Mutations in a minibinder directed at a Thermogladius MoaD/ThiS family protein

The binder covers a patch of β-strands and adjoining loops on a MoaD/ThiS family protein from Thermogladius. Aromatic and aliphatic side chains make up much of this surface, which is bordered by charged residues and a C-terminal tail of proline, serine and glycine. All structures and binding outcomes described here are computed, and none is measured.

Target sequence: MLEVYIKAYGVLGDYVREGRYTFREGVTVRELVETLVPLEVRRRFSIVVFVNDEPAPESRVVYNGDRVVLLPPSSGG

Starting binder, 83 residues: PSEEYRLLTEVGEGDPEVAEEFLSLIEAGKRGEARELIRRVAESGKASPEQAEALLRAADDEGGLNHAILLFYEVLDRRRRAQ

Modelled complex:
């Protein structure tokens, strides 16, 4: 199991509480977002993800101790 | 963190009101206006030449814009936690 620190800014903070989360080894950014963010929110917003202050594509594998930040996009509004 | 990150962070730290206005525009879906804001800051003469260049890259590139968004949120969050 991995432990990652997750923080969401803007409106996403209403859906994703800041803190440490546990995931299986080999989890991707896509799978992490699908676990954390409800489908109706993902439909409304394009979510930008940073891992350790670098932009992260959906296929990026997350490792133990990573800091993952979810940004709200402008879209949907 | 990269030099571009440091420069954008310095801009937000030096002028939190700009960071607040920028993020308000982003959250309202007004990315074009947010880009124009940071272009104006880059051209204002208040930013160092290096800071101005970083702002202009952020205005012209979607990846750069997302970095500015991240860094301005981080700056404002740190300020709130320090109060």
């Amino acid at each position: 199991m991995l432990e990652v620190y997750i923080k969401a800014y803007g409106v996403l903070g209403d859906y994703v509480r800041e803190g440490r989360y546990t995931f299986r080894e080999g989890v991707t950014v896509r799978e992490l977002v699908e676990t954390l963010v409800p489908l109706e929110v993902r439909r409304r917003f394009s979510i930008v993800v940073f891992v350790n202050d670098e932009p992260a594509p959906e296929s990026r594998v997350v490792y133990n101790g990573d800091r993952v930040v979810l940004l709200p996009p402008s879209s949907g509004g | 963190p990269s030099e571009e990150y440091r420069l954008l962070t310095e801009v937000g730290e030096g002028d939190p009101e700009v960071a607040e206005e920028f993020l308000s525009l982003i959250e309202a879906g007004k990315r074009g206006e947010a880009r124009e804001l940071i272009r104006r800051v880059a051209e204002s003469g208040k930013a160092s030449p290096e800071q101005a260049e970083a702002l202009l890259r952020a205005a012209d590139d979607e990846g750069g814009l997302n970095h500015a968004i991240l860094l301005f949120y981080e700056v404002l969050d740190r300020r709130r936690r320090a109060q």

The starting design meets the target mainly through helix 5. Each step mutates the reference, the best design so far, and mutations carry forward only when a variant becomes the new reference.

Step 1. His67→Ser and Tyr73→Leu alter helix 5, where His67 lies against target Phe50 and Pro55, and Tyr73 against target Tyr9, Gly10, Leu71 and Pro72. Built from the starting design, the variant is predicted to be by far the weaker binder. It cannot be placed reliably on the target. Removing both rings probably costs packing surface, though their separate effects are unknown.

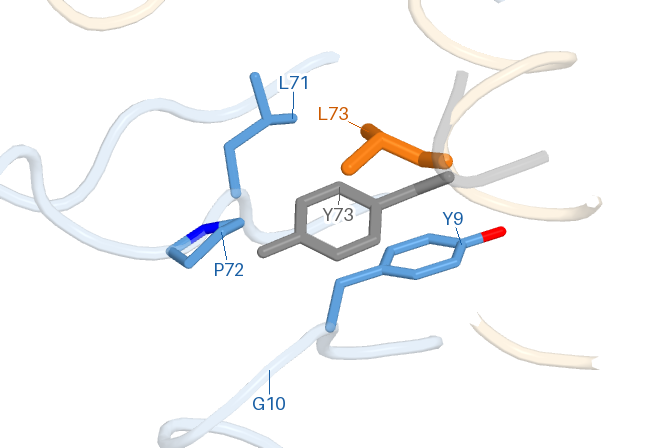
Tyr73→Leu, with the old side chain in gray, the new one in orange, and target Tyr9, Gly10, Leu71 and Pro72 in blue. In every panel, a dashed line is a polar contact in that particular model; only those that persist from model to model count as bonds in the text.

Step 2. His67→Tyr replaces the helix 5 imidazole that touches target Phe50 and Pro55. As modeled, the mutation appears to enhance binding, and the variant becomes the reference. Tyr67 keeps the contact with target Phe50 and gives up the one with Pro55. A larger, six-membered ring plausibly makes a better partner for the nonpolar phenylalanine.

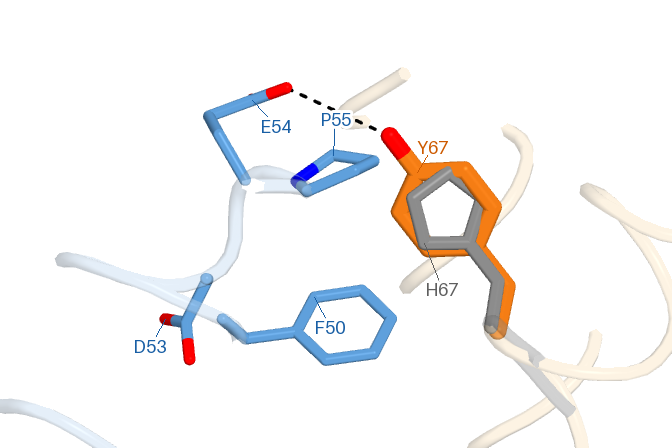
His67→Tyr beside target Phe50, Asp53, Glu54 and Pro55.

Step 3. Tyr67→Phe removes the hydroxyl from the binder ring resting on target Phe50. Were the binder to take on this mutation, the expected result would be little or no change in binding, so tyrosine stays. Phe67 makes the same contact, which suggests that the ring matters here and the hydroxyl is dispensable.

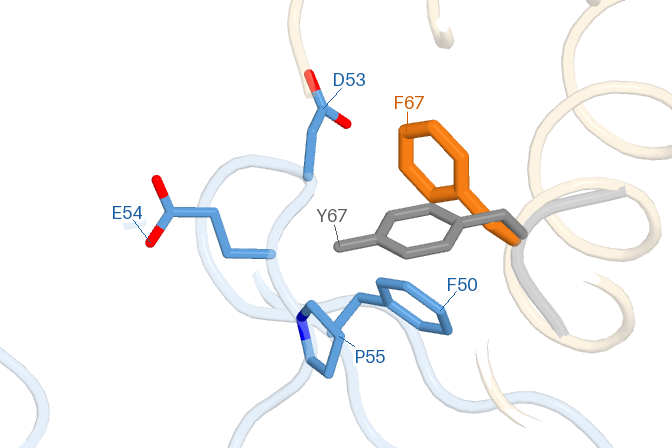
Tyr67→Phe beside target Phe50, Asp53, Glu54 and Pro55.

Step 4. Asp77→Asn neutralizes a helix 5 residue that forms a salt bridge with target Lys7 and lies against target Tyr9. The variant is computed to be a weaker binder than the reference. Asn77 still touches target Tyr9 and hydrogen bonds to it, but the salt bridge is gone, and binder Asn66 loses contact with target Phe50. Because the two side chains are similar in size, the missing charge is the likely cause.

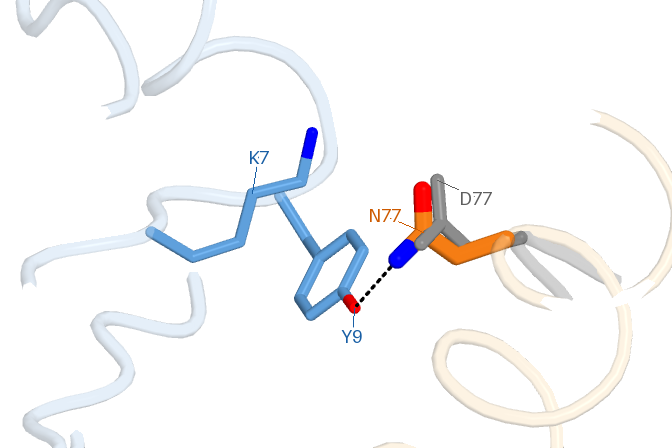
Asp77→Asn with target Lys7 and Tyr9.

Step 5. Glu27→Gln in helix 2 accompanies Arg31→Asn in helix 3. Glu27 grazes target Gly10, while Arg31 touches and hydrogen bonds to target Ser74. The modeled pair appears to impair binding severely. Gln27 has no lasting contact, and Asn31 hydrogen bonds to the backbone of target Ser74 and Ser75. Binder Glu62 gains a hydrogen bond to target Ser74, while binder Tyr73 parts from target Leu71. Polar bonds to the tail may be poor compensation for that lost packing, but neither mutation can be singled out.

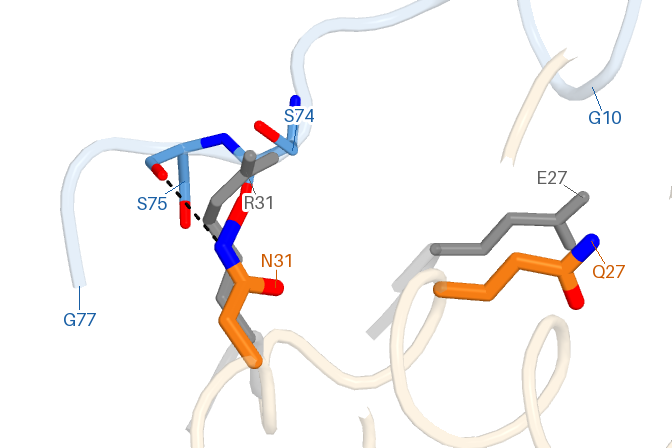
Arg31→Asn and Glu27→Gln with target Gly10, Ser74, Ser75 and Gly77.

Step 6. Arg31→Tyr replaces the helix 3 residue bonded to target Ser74, and Leu70→Ile reshapes the helix 5 residue that meets target Phe50 and Val69. Were the binder to adopt both, the predicted result would be a large loss of binding. No dependable bound arrangement emerges. The β-branched isoleucine may suit the helix poorly, or the tyrosine may crowd the target's tail, but there are no contacts to decide the matter.

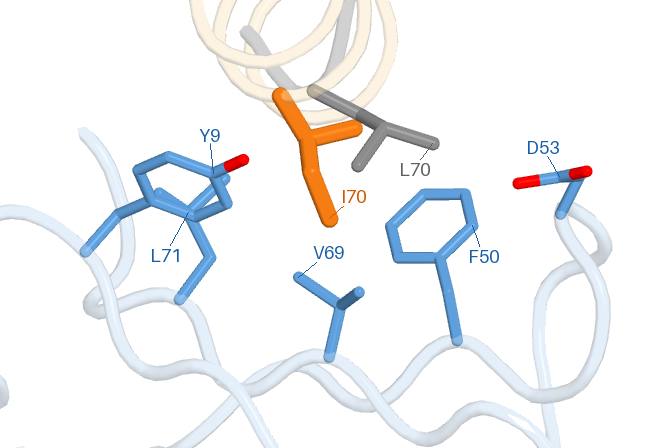
Leu70→Ile among target Tyr9, Phe50, Asp53, Val69 and Leu71.

Step 7. Gly12→Ala in helix 1 and Ile26→Val in helix 2 change residues that make no consistent contact with the target. The variant is predicted to be the stronger binder and becomes the reference. Neither new residue engages the target, and binder Tyr5 stops resting on target Asp53, so the contacts do not explain the gain. Alanine might steady its helix, or valine might adjust the binder's internal packing.

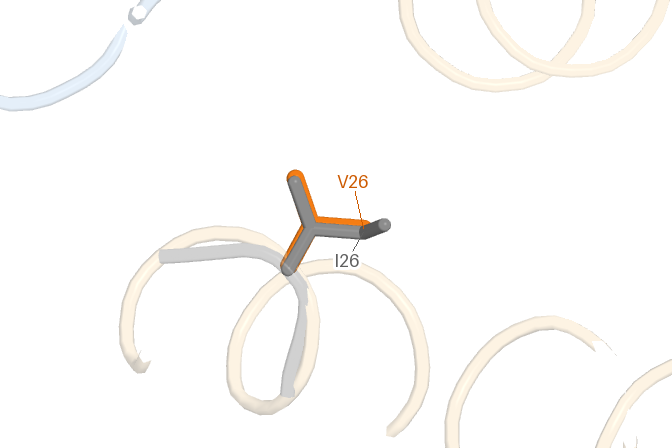
Ile26→Val, with no target residue near enough to be drawn.

Step 8. Arg57→Lys changes a helix 4 residue without a regular target partner, and Tyr73→Leu removes the helix 5 ring lying on target Tyr9, Leu71 and Pro72. In the model, the combination appears to impair binding greatly, and the binder's position becomes uncertain. The same happens with Tyr73→Leu in step 1, which points toward a need for the broad aromatic side chain, although neither step tests it alone.

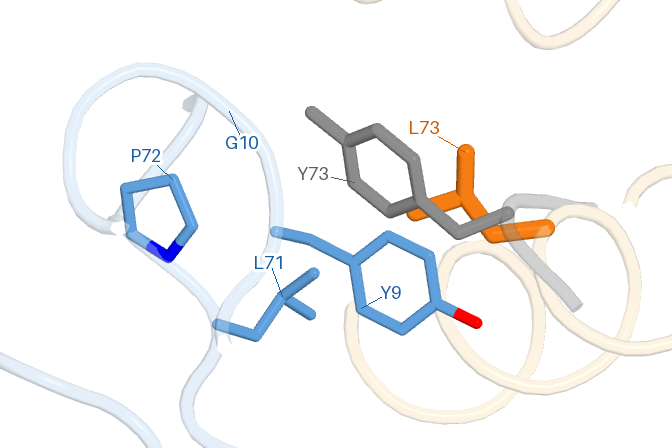
Tyr73→Leu with target Tyr9, Gly10, Leu71 and Pro72.

Step 9. Arg31→Gly removes the helix 3 side chain touching target Ser74, and Leu70→Phe enlarges the helix 5 residue on target Phe50, Val69 and Leu71. With both in place, the computed result is an improvement in binding, and the variant becomes the reference. Phe70 meets target Phe50, Asp53 and Val69, while Gly31 only brushes target Ser74 and Ser75. Binder Leu65 and Ile69 now touch target Ser74, and binder Asn66 hydrogen bonds to it, although Asn66 leaves target Phe50 and Ile69 leaves target Leu71. The ring may cover the strands better, and glycine may let the tail settle against helix 5, but the credit cannot be divided.

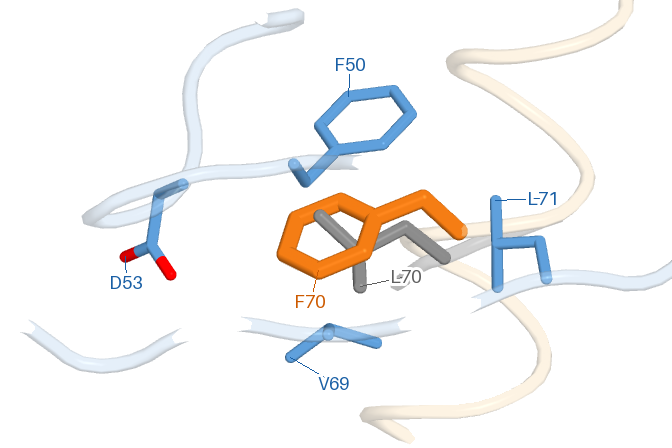
Leu70→Phe among target Phe50, Asp53, Val69 and Leu71.

Step 10. Glu27→Leu changes the helix 2 residue now resting on target Gly10, and Lys30→Glu reverses the charge of a loop residue with no persistent target contact. The variant is expected to be a weaker binder than the reference. Leu27 still touches target Gly10 and Glu30 finds no partner, so the contacts leave the decline unexplained.

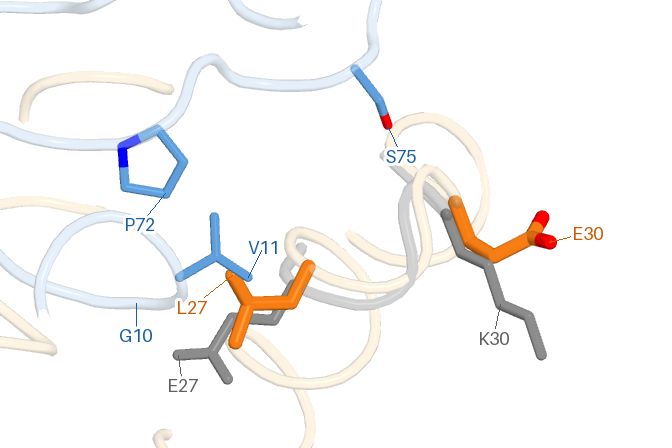
Glu27→Leu and Lys30→Glu with target Gly10, Val11, Pro72 and Ser75.

Step 11. Tyr73→Asp and Glu74→Gln alter neighbors in helix 5. Tyr73 touches target Tyr9 and Leu71. Glu74 lies against and hydrogen bonds to target Tyr9, forms a salt bridge with target Arg67, and sits near the like-charged target Asp53. Were the binder to take on both, the predicted result would be a steep loss of binding. The complex is left poorly defined, possibly because one mutation brings a charge to a largely nonpolar site while the other removes a paired charge.

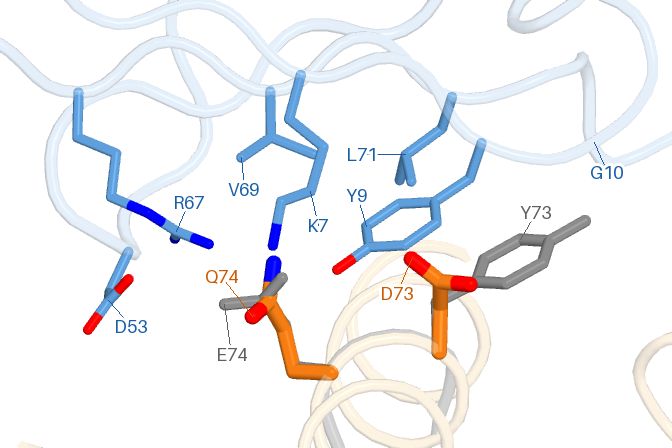
Tyr73→Asp and Glu74→Gln laid onto the reference pose, with target Lys7, Tyr9, Asp53, Arg67 and Leu71 among the residues drawn.

Step 12. Phe70→Met replaces the binder ring on target Phe50, Asp53 and Val69, and Glu74→His replaces the carboxylate held by target Tyr9 and Arg67. The variant is computed to be much the weaker binder. Met70 keeps the same partners. His74 touches target Tyr9 and hydrogen bonds to it and to target Asp53, and binder Ile69 regains target Leu71. The lost salt bridge is a plausible cause, though a flexible methionine may also pack less effectively than a ring.

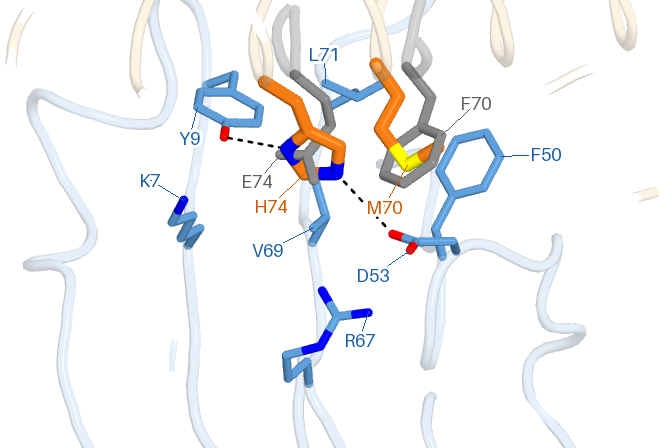
Phe70→Met and Glu74→His with target residues including Tyr9, Phe50, Asp53, Arg67 and Val69.

Step 13. Asn66→Tyr enlarges a helix 5 residue that touches target Val48 and hydrogen bonds to target Ser74, and Phe70→Leu removes the ring on target Phe50, Asp53 and Val69. Modeled together, they appear to impair binding sharply. Tyr66 reaches target Val48, Phe50, Pro73 and Ser74, bonding to the backbone of the last, while Leu70 keeps only target Phe50 and Val69. Binder Leu65 and Ile69 both lose target Ser74. The bulky tyrosine may displace the tail despite its own added contacts, and the smaller leucine may contribute to the loss.

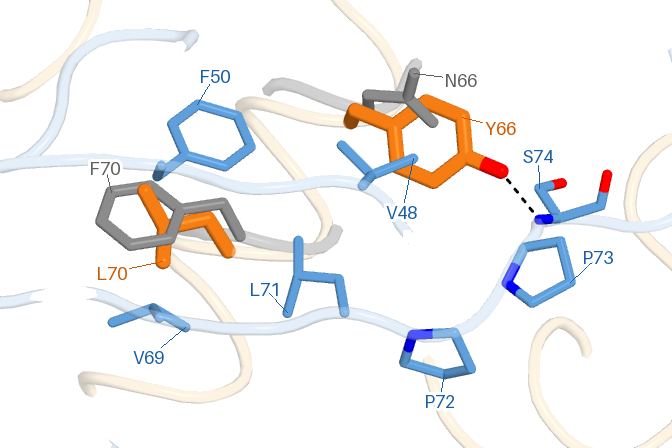
Asn66→Tyr and Phe70→Leu with target residues including Val48, Phe50, Val69, Pro73 and Ser74.

Step 14. Tyr67→His changes the binder ring on target Phe50, and Glu74→Asp shortens the acid that engages target Tyr9 and Arg67. Were both adopted, the expected result would be a large loss of binding. His67 touches target Phe50 and Pro55, while Asp74 only skims target Tyr9, with neither hydrogen bond nor salt bridge. Histidine is already the less favored residue in step 2, and aspartate probably adds to the cost by lacking the reach of glutamate.

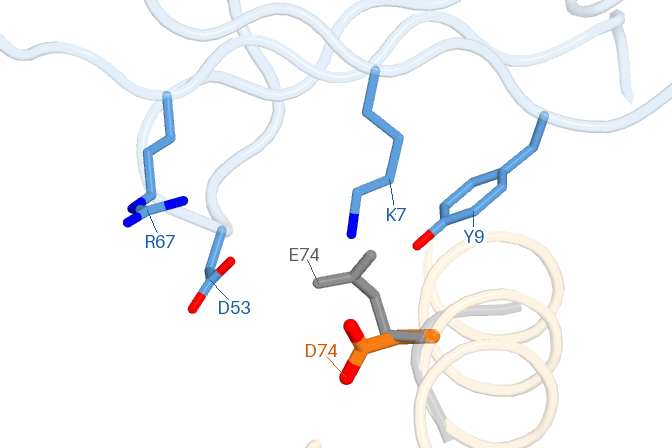
Glu74→Asp with target Lys7, Tyr9, Asp53 and Arg67.

Step 15. Tyr5→Glu changes a helix 1 residue that touches target Asp53 in the current reference, and Asp77→Asn changes the helix 5 partner of target Lys7 and Tyr9. The variant is predicted to be the far weaker binder, with no trustworthy placement on the target. Asp77→Asn is unfavorable alone in step 4, and repulsion between the new glutamate and target Asp53 may compound its effect.

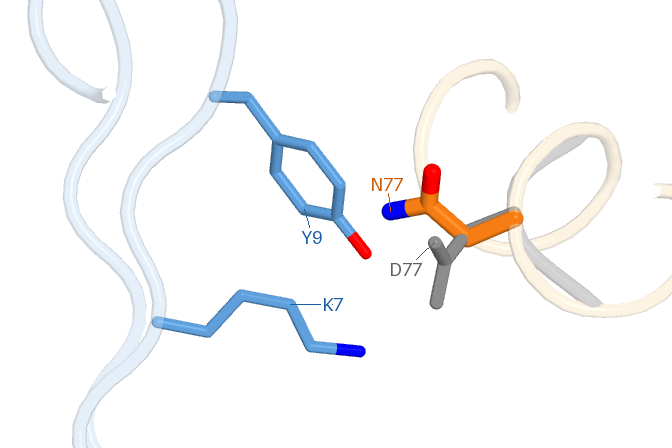
Asp77→Asn laid onto the reference pose, with target Lys7 and Tyr9.

Step 16. Glu62→Met and Ile69→Asn alter helix 5, where Glu62 grazes target Ser74 and Ile69 rests against it. As modeled, the pair appears to leave binding essentially unaffected, and the reference stands. Met62 touches target Ser75, while Asn69 meets target Leu71 and Ser74 and hydrogen bonds to the backbone of target Pro72. Target Ser74 gains contact with binder Val26 and backbone hydrogen bonding with binder Asn66, but loses binder Leu65. The tail seems to accept different sets of contacts of similar worth.

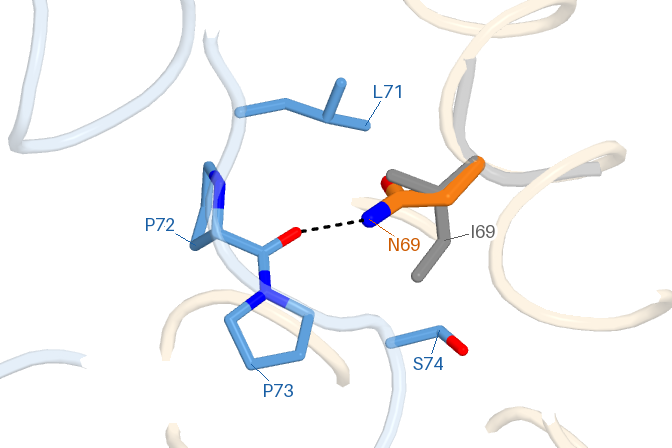
Ile69→Asn with target Leu71, Pro72, Pro73 and Ser74.

Step 17. Glu4→Asp shortens a helix 1 residue that has no sustained contact with the target. Were the binder to take it on, the computed result would be no appreciable change in binding, and it is not retained. Asp4 likewise stays off the target, which probably explains the tolerance. Binder Tyr5 gains a hydrogen bond to target Asp53 and binder Ile69 touches target Leu71, without evident benefit.

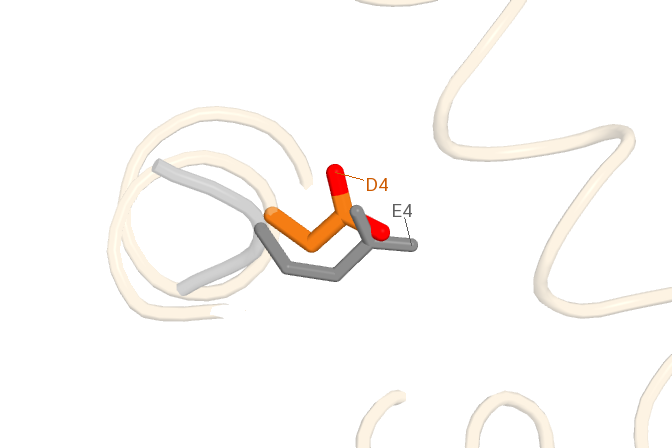
Glu4→Asp, with no target residue near enough to be drawn.

The best design overall is the variant from step 9, which carries Gly12→Ala, Ile26→Val, Arg31→Gly, His67→Tyr and Leu70→Phe. It is predicted to bind far better than the starting design, and its interface is modeled with confidence.

Final sequence: PSEEYRLLTEVAEGDPEVAEEFLSLVEAGKGGEARELIRRVAESGKASPEQAEALLRAADDEGGLNYAIFLFYEVLDRRRRAQ

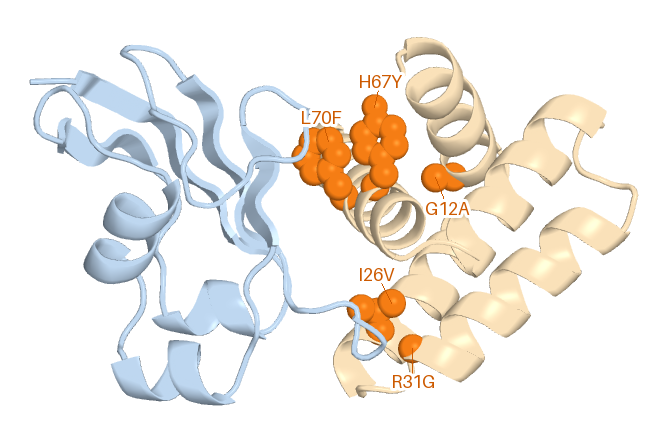
The whole final complex, with the target in pale blue, the binder in pale orange, and side chains that differ from the start as orange spheres.

Against this target, the predictions favor a helix that lays aromatic side chains across the strands and pairs acidic ones with the basic residues nearby. Binder position 67 does about equally well with tyrosine or phenylalanine against target Phe50, and less well with histidine. Phenylalanine at binder position 70, over target Phe50 and Val69, and tyrosine at binder position 73, over target Tyr9 and Leu71, also appear preferred, though only on the evidence of paired mutations. Binder Asp77 supplies a favored negative charge opposite target Lys7. Binder Glu74, also tested only in pairs, seems to need both its charge and its length to engage target Arg67 and Tyr9.

Around target Ser74, the favored design has glycine at binder position 31 and asparagine at 66, while binder positions 62 and 69 tolerate a joint change. The predictions argue against trading the interface rings for smaller side chains, neutralizing either acid or shortening Glu74, and more tentatively against bulk at binder position 66 or an acid at binder position 5. Added hydrogen bonds do not rescue predicted binding in variants that give up the salt bridge to target Lys7 or Arg67.